Binder design against an RHS repeat domain-containing protein

The target is an RHS repeat domain-containing protein from Pseudomonas aeruginosa.

Target sequence: GNLTQDRAARKLAYDAQGRLQSVSLDGQQVAEYRYNALGQRIVKLTPESVTTYLYGPDGQLLGEAEHDGSGRKLRARYYLWLDLSLIHIS

Starting minibinder sequence: MSEKEKRLRQIEAILDQLEDVARAVQDASENEQRAAILSPQDIVLGLLGNDFPPLLEARTPDEMLAAVESSRRRVERLRQ

In silico complex, binder last:
């Protein structure tokens, strides 16, 4: 086998640009990814959750949020970049 | 460019990304993943505060798309 199949029958699929598009385990898709036009990951989908990612104008990741199938929040994170011209701490 | 215009352009970029996210979730819902699961409220609140209530209230991709459109109109009014 190759690296993509060395562990628990995991299969990885990639898009035309070589970016990870989906992961399957034992024949079932367990993750799927979407990207914006700039190639940044904006969505991760699992059977249990949806994760969204937002970026600033300069391309830095500003936040991510994970919700379950009913919309209940599971996790959210904000990323503050210590560029003194961009930080406004309340 | 003025600080107001810099901020408005930042807001527009965030709105464009929220649209991209909503459409991506819509496209991926072929497996009947819940449309109600798109709720980036914490990110919106952290980046935009309370200035765009429709973005904080949206729960589905369709609601987010409508909220983005409403918010774009508000940005255009502020730019005058």
């Amino acid at each position: 086998g190759n690296l993509t199949q060395d562990r628990a029958a995991r299969k990885l699929a990639y898009d035309a640009q070589g970016r990870l598009q989906s992961v399957s385990l034992d024949g079932q898709q367990v993750a799927e990814y979407r990207y914006n036009a700039l190639g940044q990951r904006i969505v991760k989908l699992t059977p249990e959750s949806v994760t969204t990612y937002l970026y600033g104008p300069d391309g830095q990741l500003l936040g991510e949020a994970e919700h379950d199938g009913s919309g209940r929040k599971l996790r959210a994170r904000y990323y503050l970049w210590l560029d003194l011209s961009l930080i406004h701490i309340s | 460019m003025s600080e107001k215009e810099k901020r408005l352009r930042q807001i527009e970029a965030i709105l464009d990304q929220l649209e991209d996210v909503a459409r991506a979730v819509q496209d991926a819902s072929e497996n009947e993943q819940r449309a109600a699961i798109l709720s980036p409220q914490d990110i919106v609140l952290g980046l935009l505060g309370n200035d765009f209530p429709p973005l904080l209230e949206a729960r589905t991709p369709d609601e987010m798309l409508a909220a983005v459109e409403s918010s774009r109109r508000r940005v255009e009014r502020l730019r005058q």

Every structure and binding outcome described here is a computational prediction, not a measurement.

Predicted affinity following Asn31→Ser, in the binder's second helix, decreases relative to the starting design. The side chain stays polar but shortens. Neither version docks reliably, so no contact explains the loss, and the starting sequence remains the working design.

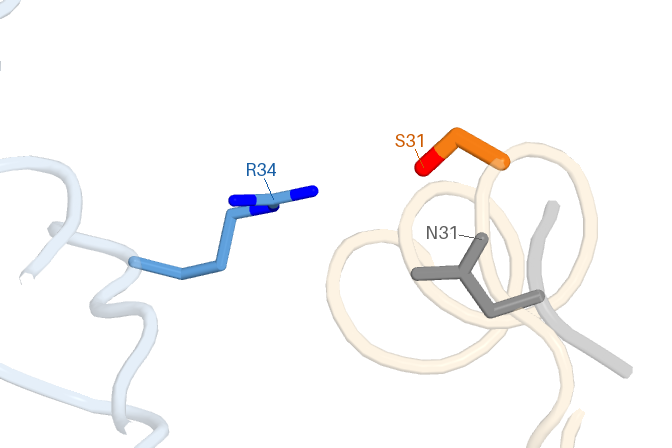
Asn31→Ser near target Arg34, with the old binder overlaid on the new pose, the old side chain gray, the new one orange and target residues blue. In every panel, a dashed line is a polar contact in that particular model; the text counts only contacts that most of the models share.

Ile37→Thr, in the same helix, has no appreciable effect on predicted binding. A smaller, more polar residue seems tolerated, though the binder's placement is still uncertain.

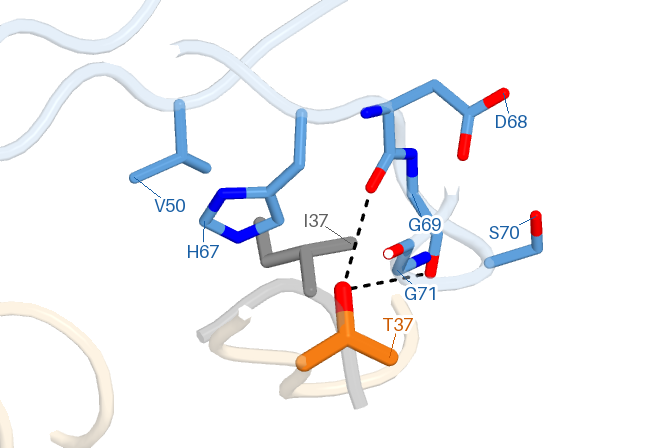
Ile37→Thr with target Val50 and His67 through Gly71.

The Ile37→Leu variant is predicted to bind about as tightly as the working design. The model now places residue 37 against target loop residues Ser70 and Gly71, but this brings no advantage, and isoleucine stays.

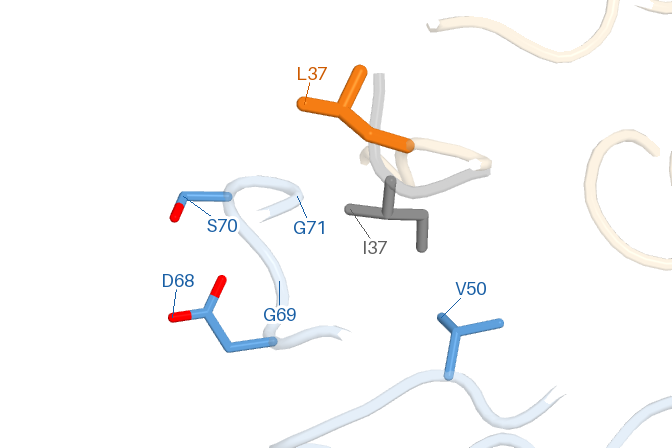
Ile37→Leu with target Val50 and Asp68 through Gly71.

With Asp27→Ala, in the loop between the binder's first two helices, predicted affinity falls. Losing the carboxylate may matter, but neither version has a dependable pose to show why.

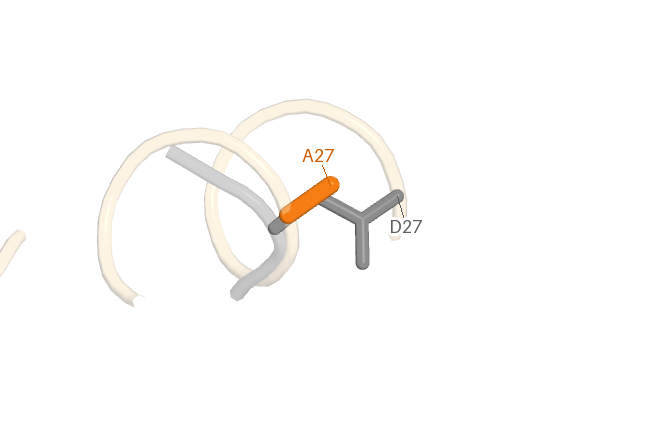
Asp27→Ala, with no target residue close enough to draw.

Ile37→Asn makes predicted binding no different, and the docking remains unresolved. With threonine, leucine and asparagine all tolerated, this position appears not to need a hydrophobic side chain.

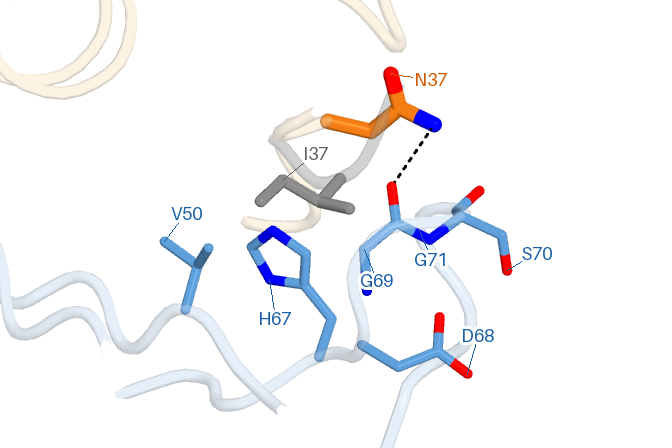
Ile37→Asn with target Val50 and His67 through Gly71.

The Val25→Glu variant is expected to leave the binder less able to bind the target. It puts a charge at a hydrophobic position in the first helix, a plausible cost, although neither model is settled enough to confirm it.

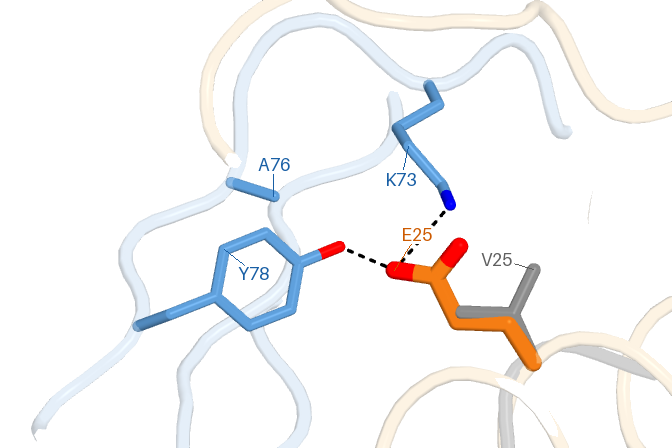
Val25→Glu with target Lys73, Ala76 and Tyr78, the old binder overlaid on the new pose.

Modelled affinity following Gly46→Lys, in the second helix, increases. The complex previously had no reliable arrangement, and now the lysine lies against target Trp81. Its long aliphatic stem suits an aromatic surface, and replacing glycine may also steady the helix. This variant becomes the working design.

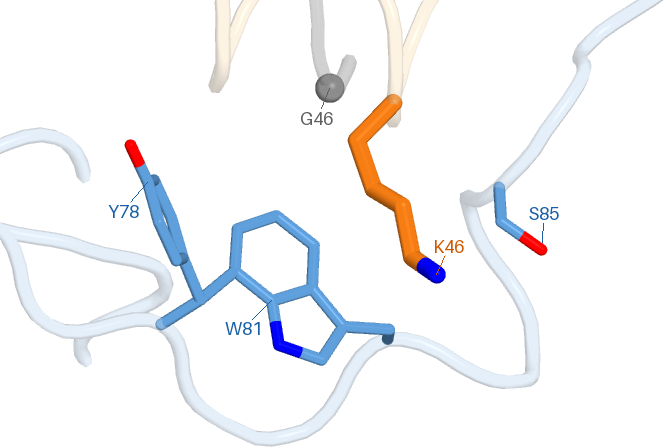
Gly46→Lys with target Tyr78, Trp81 and Ser85.

Asp42→Glu, one helical turn earlier, weakens predicted binding. The aspartate forms a salt bridge with target Lys73 and both hydrogen-bonds to and rests against Tyr78. With glutamate, the binder no longer docks convincingly. The charge is unchanged, so side-chain length probably matters here.

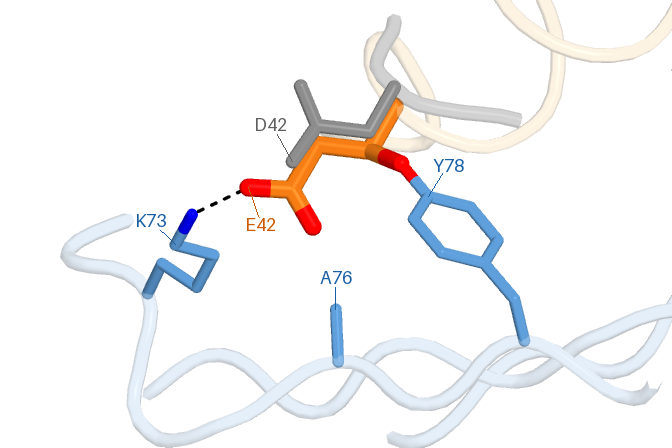
Asp42→Glu with target Lys73, Ala76 and Tyr78.

The Arg34→Tyr variant, also in the second helix, binds about as tightly as the working design in the model. The arginine hydrogen-bonds to the backbone of target Thr46 and Ser49 and touches Pro47. Tyrosine instead hydrogen-bonds to target Gln29 and lies across Gln29, Glu32, Leu45, Thr46 and Pro47, while binder Ile37 reaches target Ser70. The exchange appears to break even, and arginine is kept.

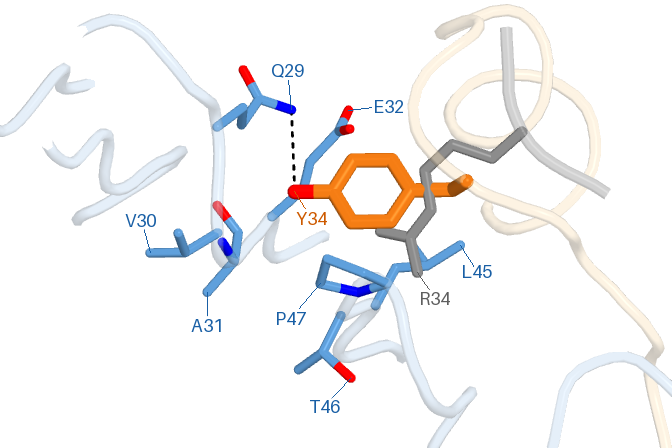
Arg34→Tyr with target Gln29 through Glu32 and Leu45 through Pro47, the old binder overlaid on the new pose.

When the binder is modified by Asp27→Tyr, its predicted affinity falls sharply. In the working design, this loop aspartate forms a salt bridge with target Arg34. Tyrosine cannot supply that charge, and the pose becomes uncertain. The earlier loss with alanine also fits a need for the carboxylate.

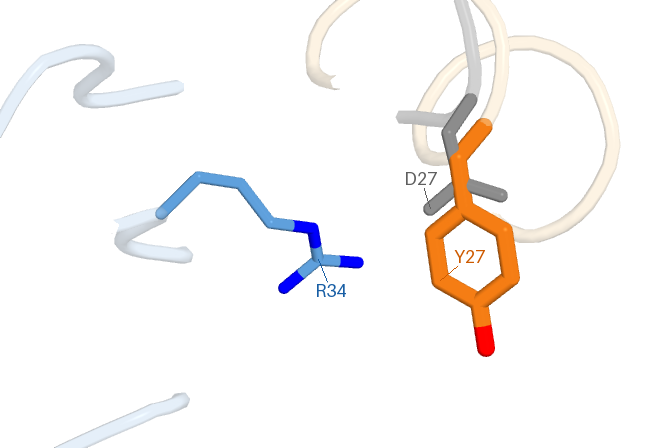
Asp27→Tyr with target Arg34.

Leu45→Met, in the second helix, makes predicted binding weaker. The leucine only grazes target Leu86, yet with the more flexible methionine no dependable pose emerges. So light a contact does not readily explain the loss.

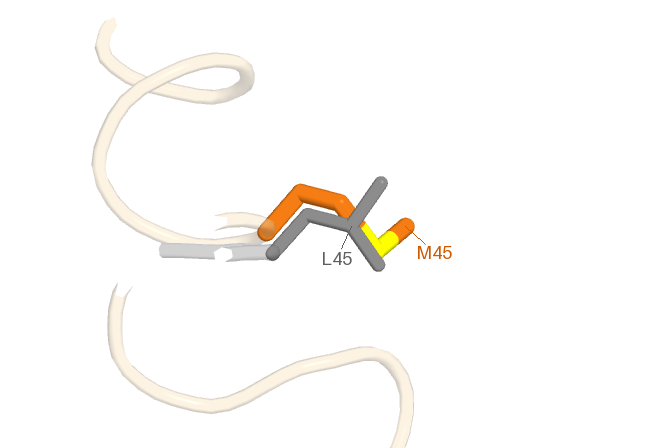
Leu45→Met, with no target residue close enough to draw.

The Glu32→Gln variant, early in the second helix, is expected to leave the binder far better able to bind. Neither side chain touches the target consistently. Elsewhere, binder Pro40 meets target Thr52, while binder Ala24 and Leu47 lose contact with target Val43 and Leu84, respectively. Removing a negative charge may help, but the contacts do not account for so large a gain. Gln32 joins Lys46 in the working design.

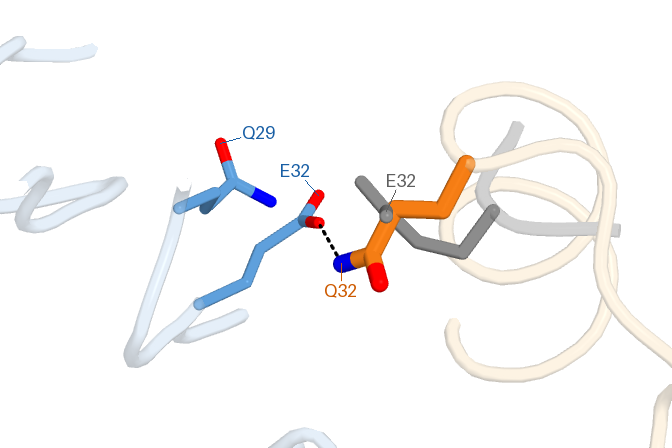
Glu32→Gln with target Gln29 and Glu32.

Computed affinity following Ile37→Trp decreases greatly. Neither residue has a lasting target contact, but binder Ser39 loses its contact with target His67. Since smaller replacements were tolerated in the starting design, the bulky ring may disturb the helix's seating indirectly.

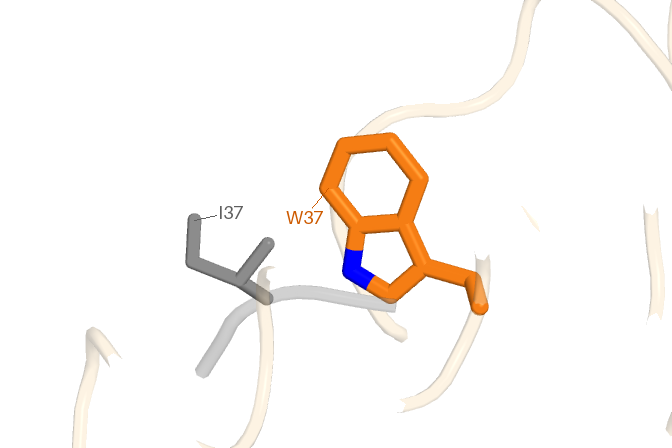
Ile37→Trp, the old binder overlaid on the new pose, with no target residue close enough to draw.

Ser39→Gln, in the second helix, greatly weakens predicted binding. Serine sits against target His67. Glutamine hydrogen-bonds to the backbone of target Val50 and Thr52 and to the Thr52 and His67 side chains, and also touches Ala65 and Glu66. The pose shifts, however: binder Pro40 leaves target Thr52, binder Arg7 and Ile11 meet target Ile87, and binder Asp51 bonds to the backbone of target Ile89. The longer side chain seems to gain contacts at the expense of overall fit.

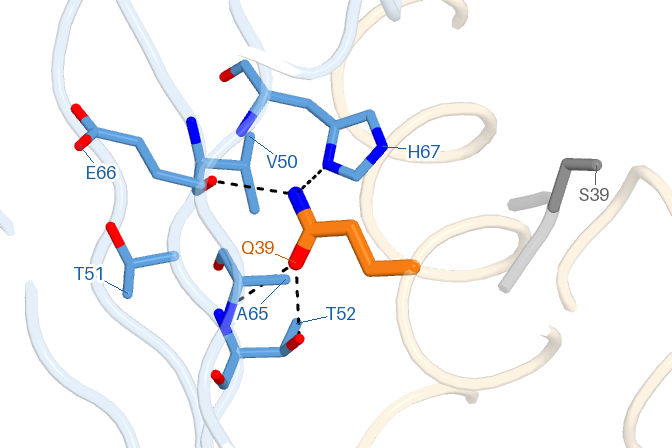
Ser39→Gln with target Val50 through Thr52 and Ala65 through His67, the old binder overlaid on the new pose.

The Ala24→Ile variant, in the first helix, is predicted to bind less tightly than the working design. Alanine touches target Arg34. Isoleucine adds target Ile42 and Val43, and binder Ala36 meets target Val50. Despite the added hydrophobic contact, the branched side chain may be too large for this spot or less suited to the helix.

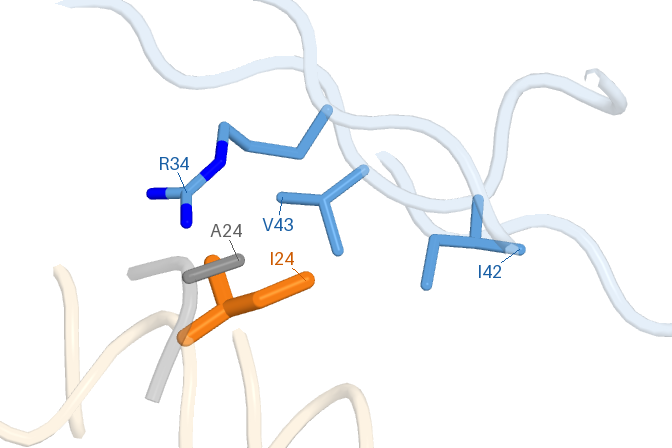
Ala24→Ile with target Arg34, Ile42 and Val43.

With Pro40→Ala, in the second helix, predicted affinity rises. Proline rests against target Thr52, whereas alanine only brushes Thr52 and Leu54. Hydrogen bonds appear from binder Gln17 to target Gln40, from binder Asp20 to target Asn36, and from the backbone of binder Ala36 to target Thr52. Binder Gln17 and Ser39 give up packing against target Leu54 and His67, respectively. Removing proline probably lets the helix settle more favorably against the target's strands, and Ala40 is carried forward.

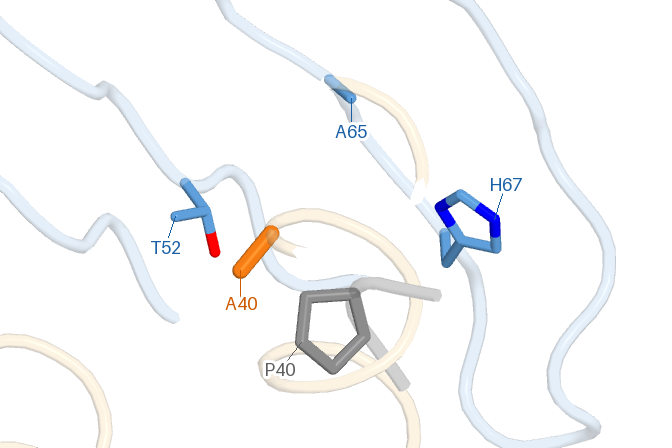
Pro40→Ala with target Thr52, Ala65 and His67.

Ser39→His makes predicted binding much weaker. Serine now hydrogen-bonds to the backbone of target Ala65 and His67 and to the His67 side chain. Histidine bonds to target Thr52 instead and presses against Thr52, Glu64, Ala65 and His67. Binder Arg7 and Ile43 gain contacts with target Ile89 and Tyr78, respectively, but the first helix loses its hydrogen bonds to target Tyr55 and Asn36 and its contact with Leu54. As with glutamine, the site seems too tight for a larger residue.

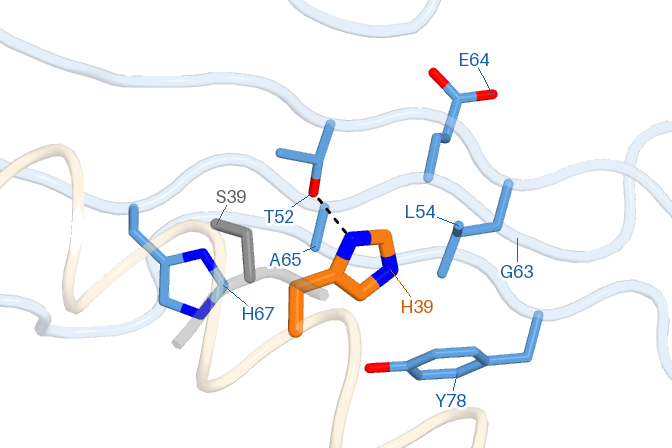
Ser39→His with target Thr52, Leu54, Gly63 through Ala65, His67 and Tyr78.

The Phe52→Met variant, in the loop after the second helix, is expected to leave the binder just as able to bind. Phenylalanine has no consistent target contact and methionine only skims target Ile89, suggesting a peripheral position. Phenylalanine stays.

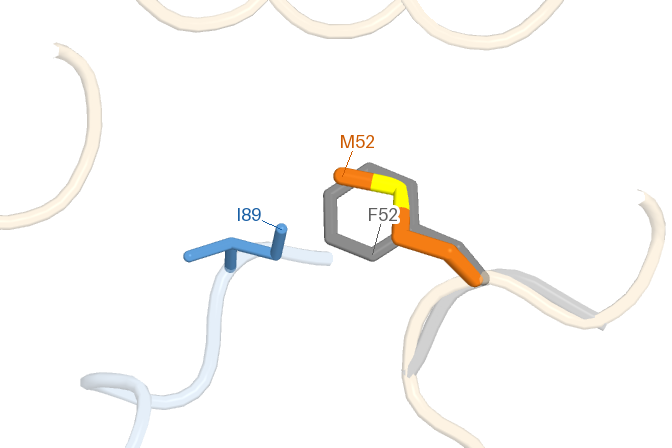
Phe52→Met with target Ile89.

Predicted affinity following Leu78→Arg, in the fourth helix, is maintained. Leucine's faint contact with target Ile89 disappears. Binder Arg9 gains a salt bridge with target Asp58 and a contact with Pro57, and binder Ala13 meets target Gly56. These changes bring no net benefit, so leucine is retained.

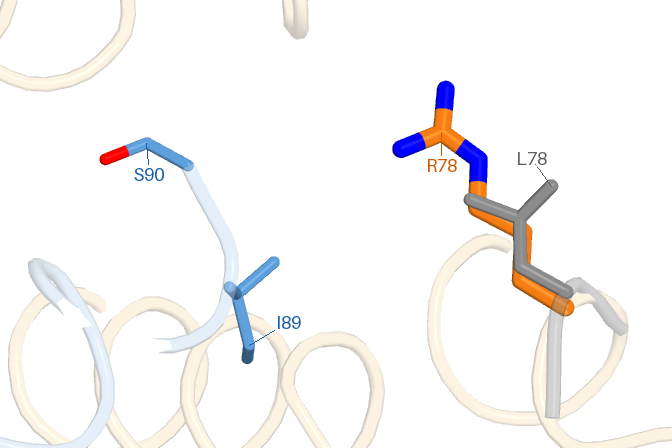
Leu78→Arg with target Ile89 and Ser90.

The best design overall carries Glu32→Gln/Pro40→Ala/Gly46→Lys. It is predicted to bind far better than the starting design, with a confidently modelled interface.

Final sequence: MSEKEKRLRQIEAILDQLEDVARAVQDASENQQRAAILSAQDIVLKLLGNDFPPLLEARTPDEMLAAVESSRRRVERLRQ

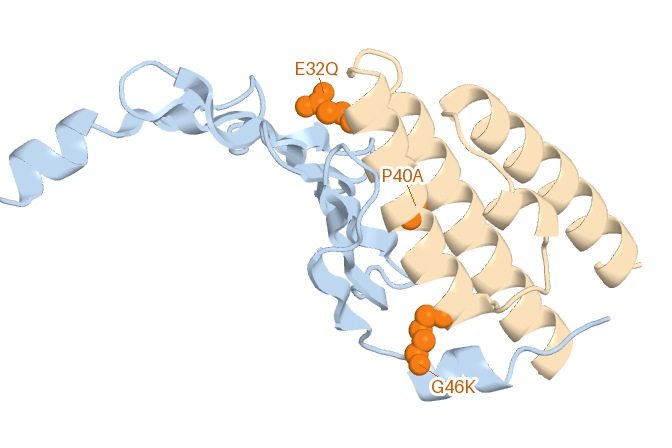
The whole final complex, with the target pale blue, the binder pale orange and the side chains that differ from the start as orange spheres.

The predictions favor a binder that lays two helices across the target's strands. On the first helix, hydrophobic Leu18, Val21 and Val25 cover target Leu54, Ile42, Val43 and Thr52. Polar Gln17 hydrogen-bonds to target Gln40 and the Tyr55 backbone, and Asp20 to target Asn36. Binder position 24 does better with alanine than isoleucine, and the following loop favors aspartate at 27, opposite target Arg34.

On the second helix, the models favor a small serine at 39, bonded to target Ala65 and His67, and a short aspartate at 42, paired with target Lys73 and Tyr78. Binder Ile43 and Leu47 add hydrophobic contact around target Leu54, Leu62 and Leu84. Neutral glutamine is preferred at 32, where it ends up against target Leu45 and Val50. Alanine is preferred to proline at 40, and lysine to glycine at 46, where it finally rests on target Tyr78.

The predictions disfavor larger residues at binder positions 24, 39 and 42, loss of the acid at 27, glutamate at 25, serine at 31, tryptophan at 37 and methionine at 45. Positions 34, 52 and 78 tolerate the replacements tried, and extra contacts alone are a poor guide to stronger predicted binding.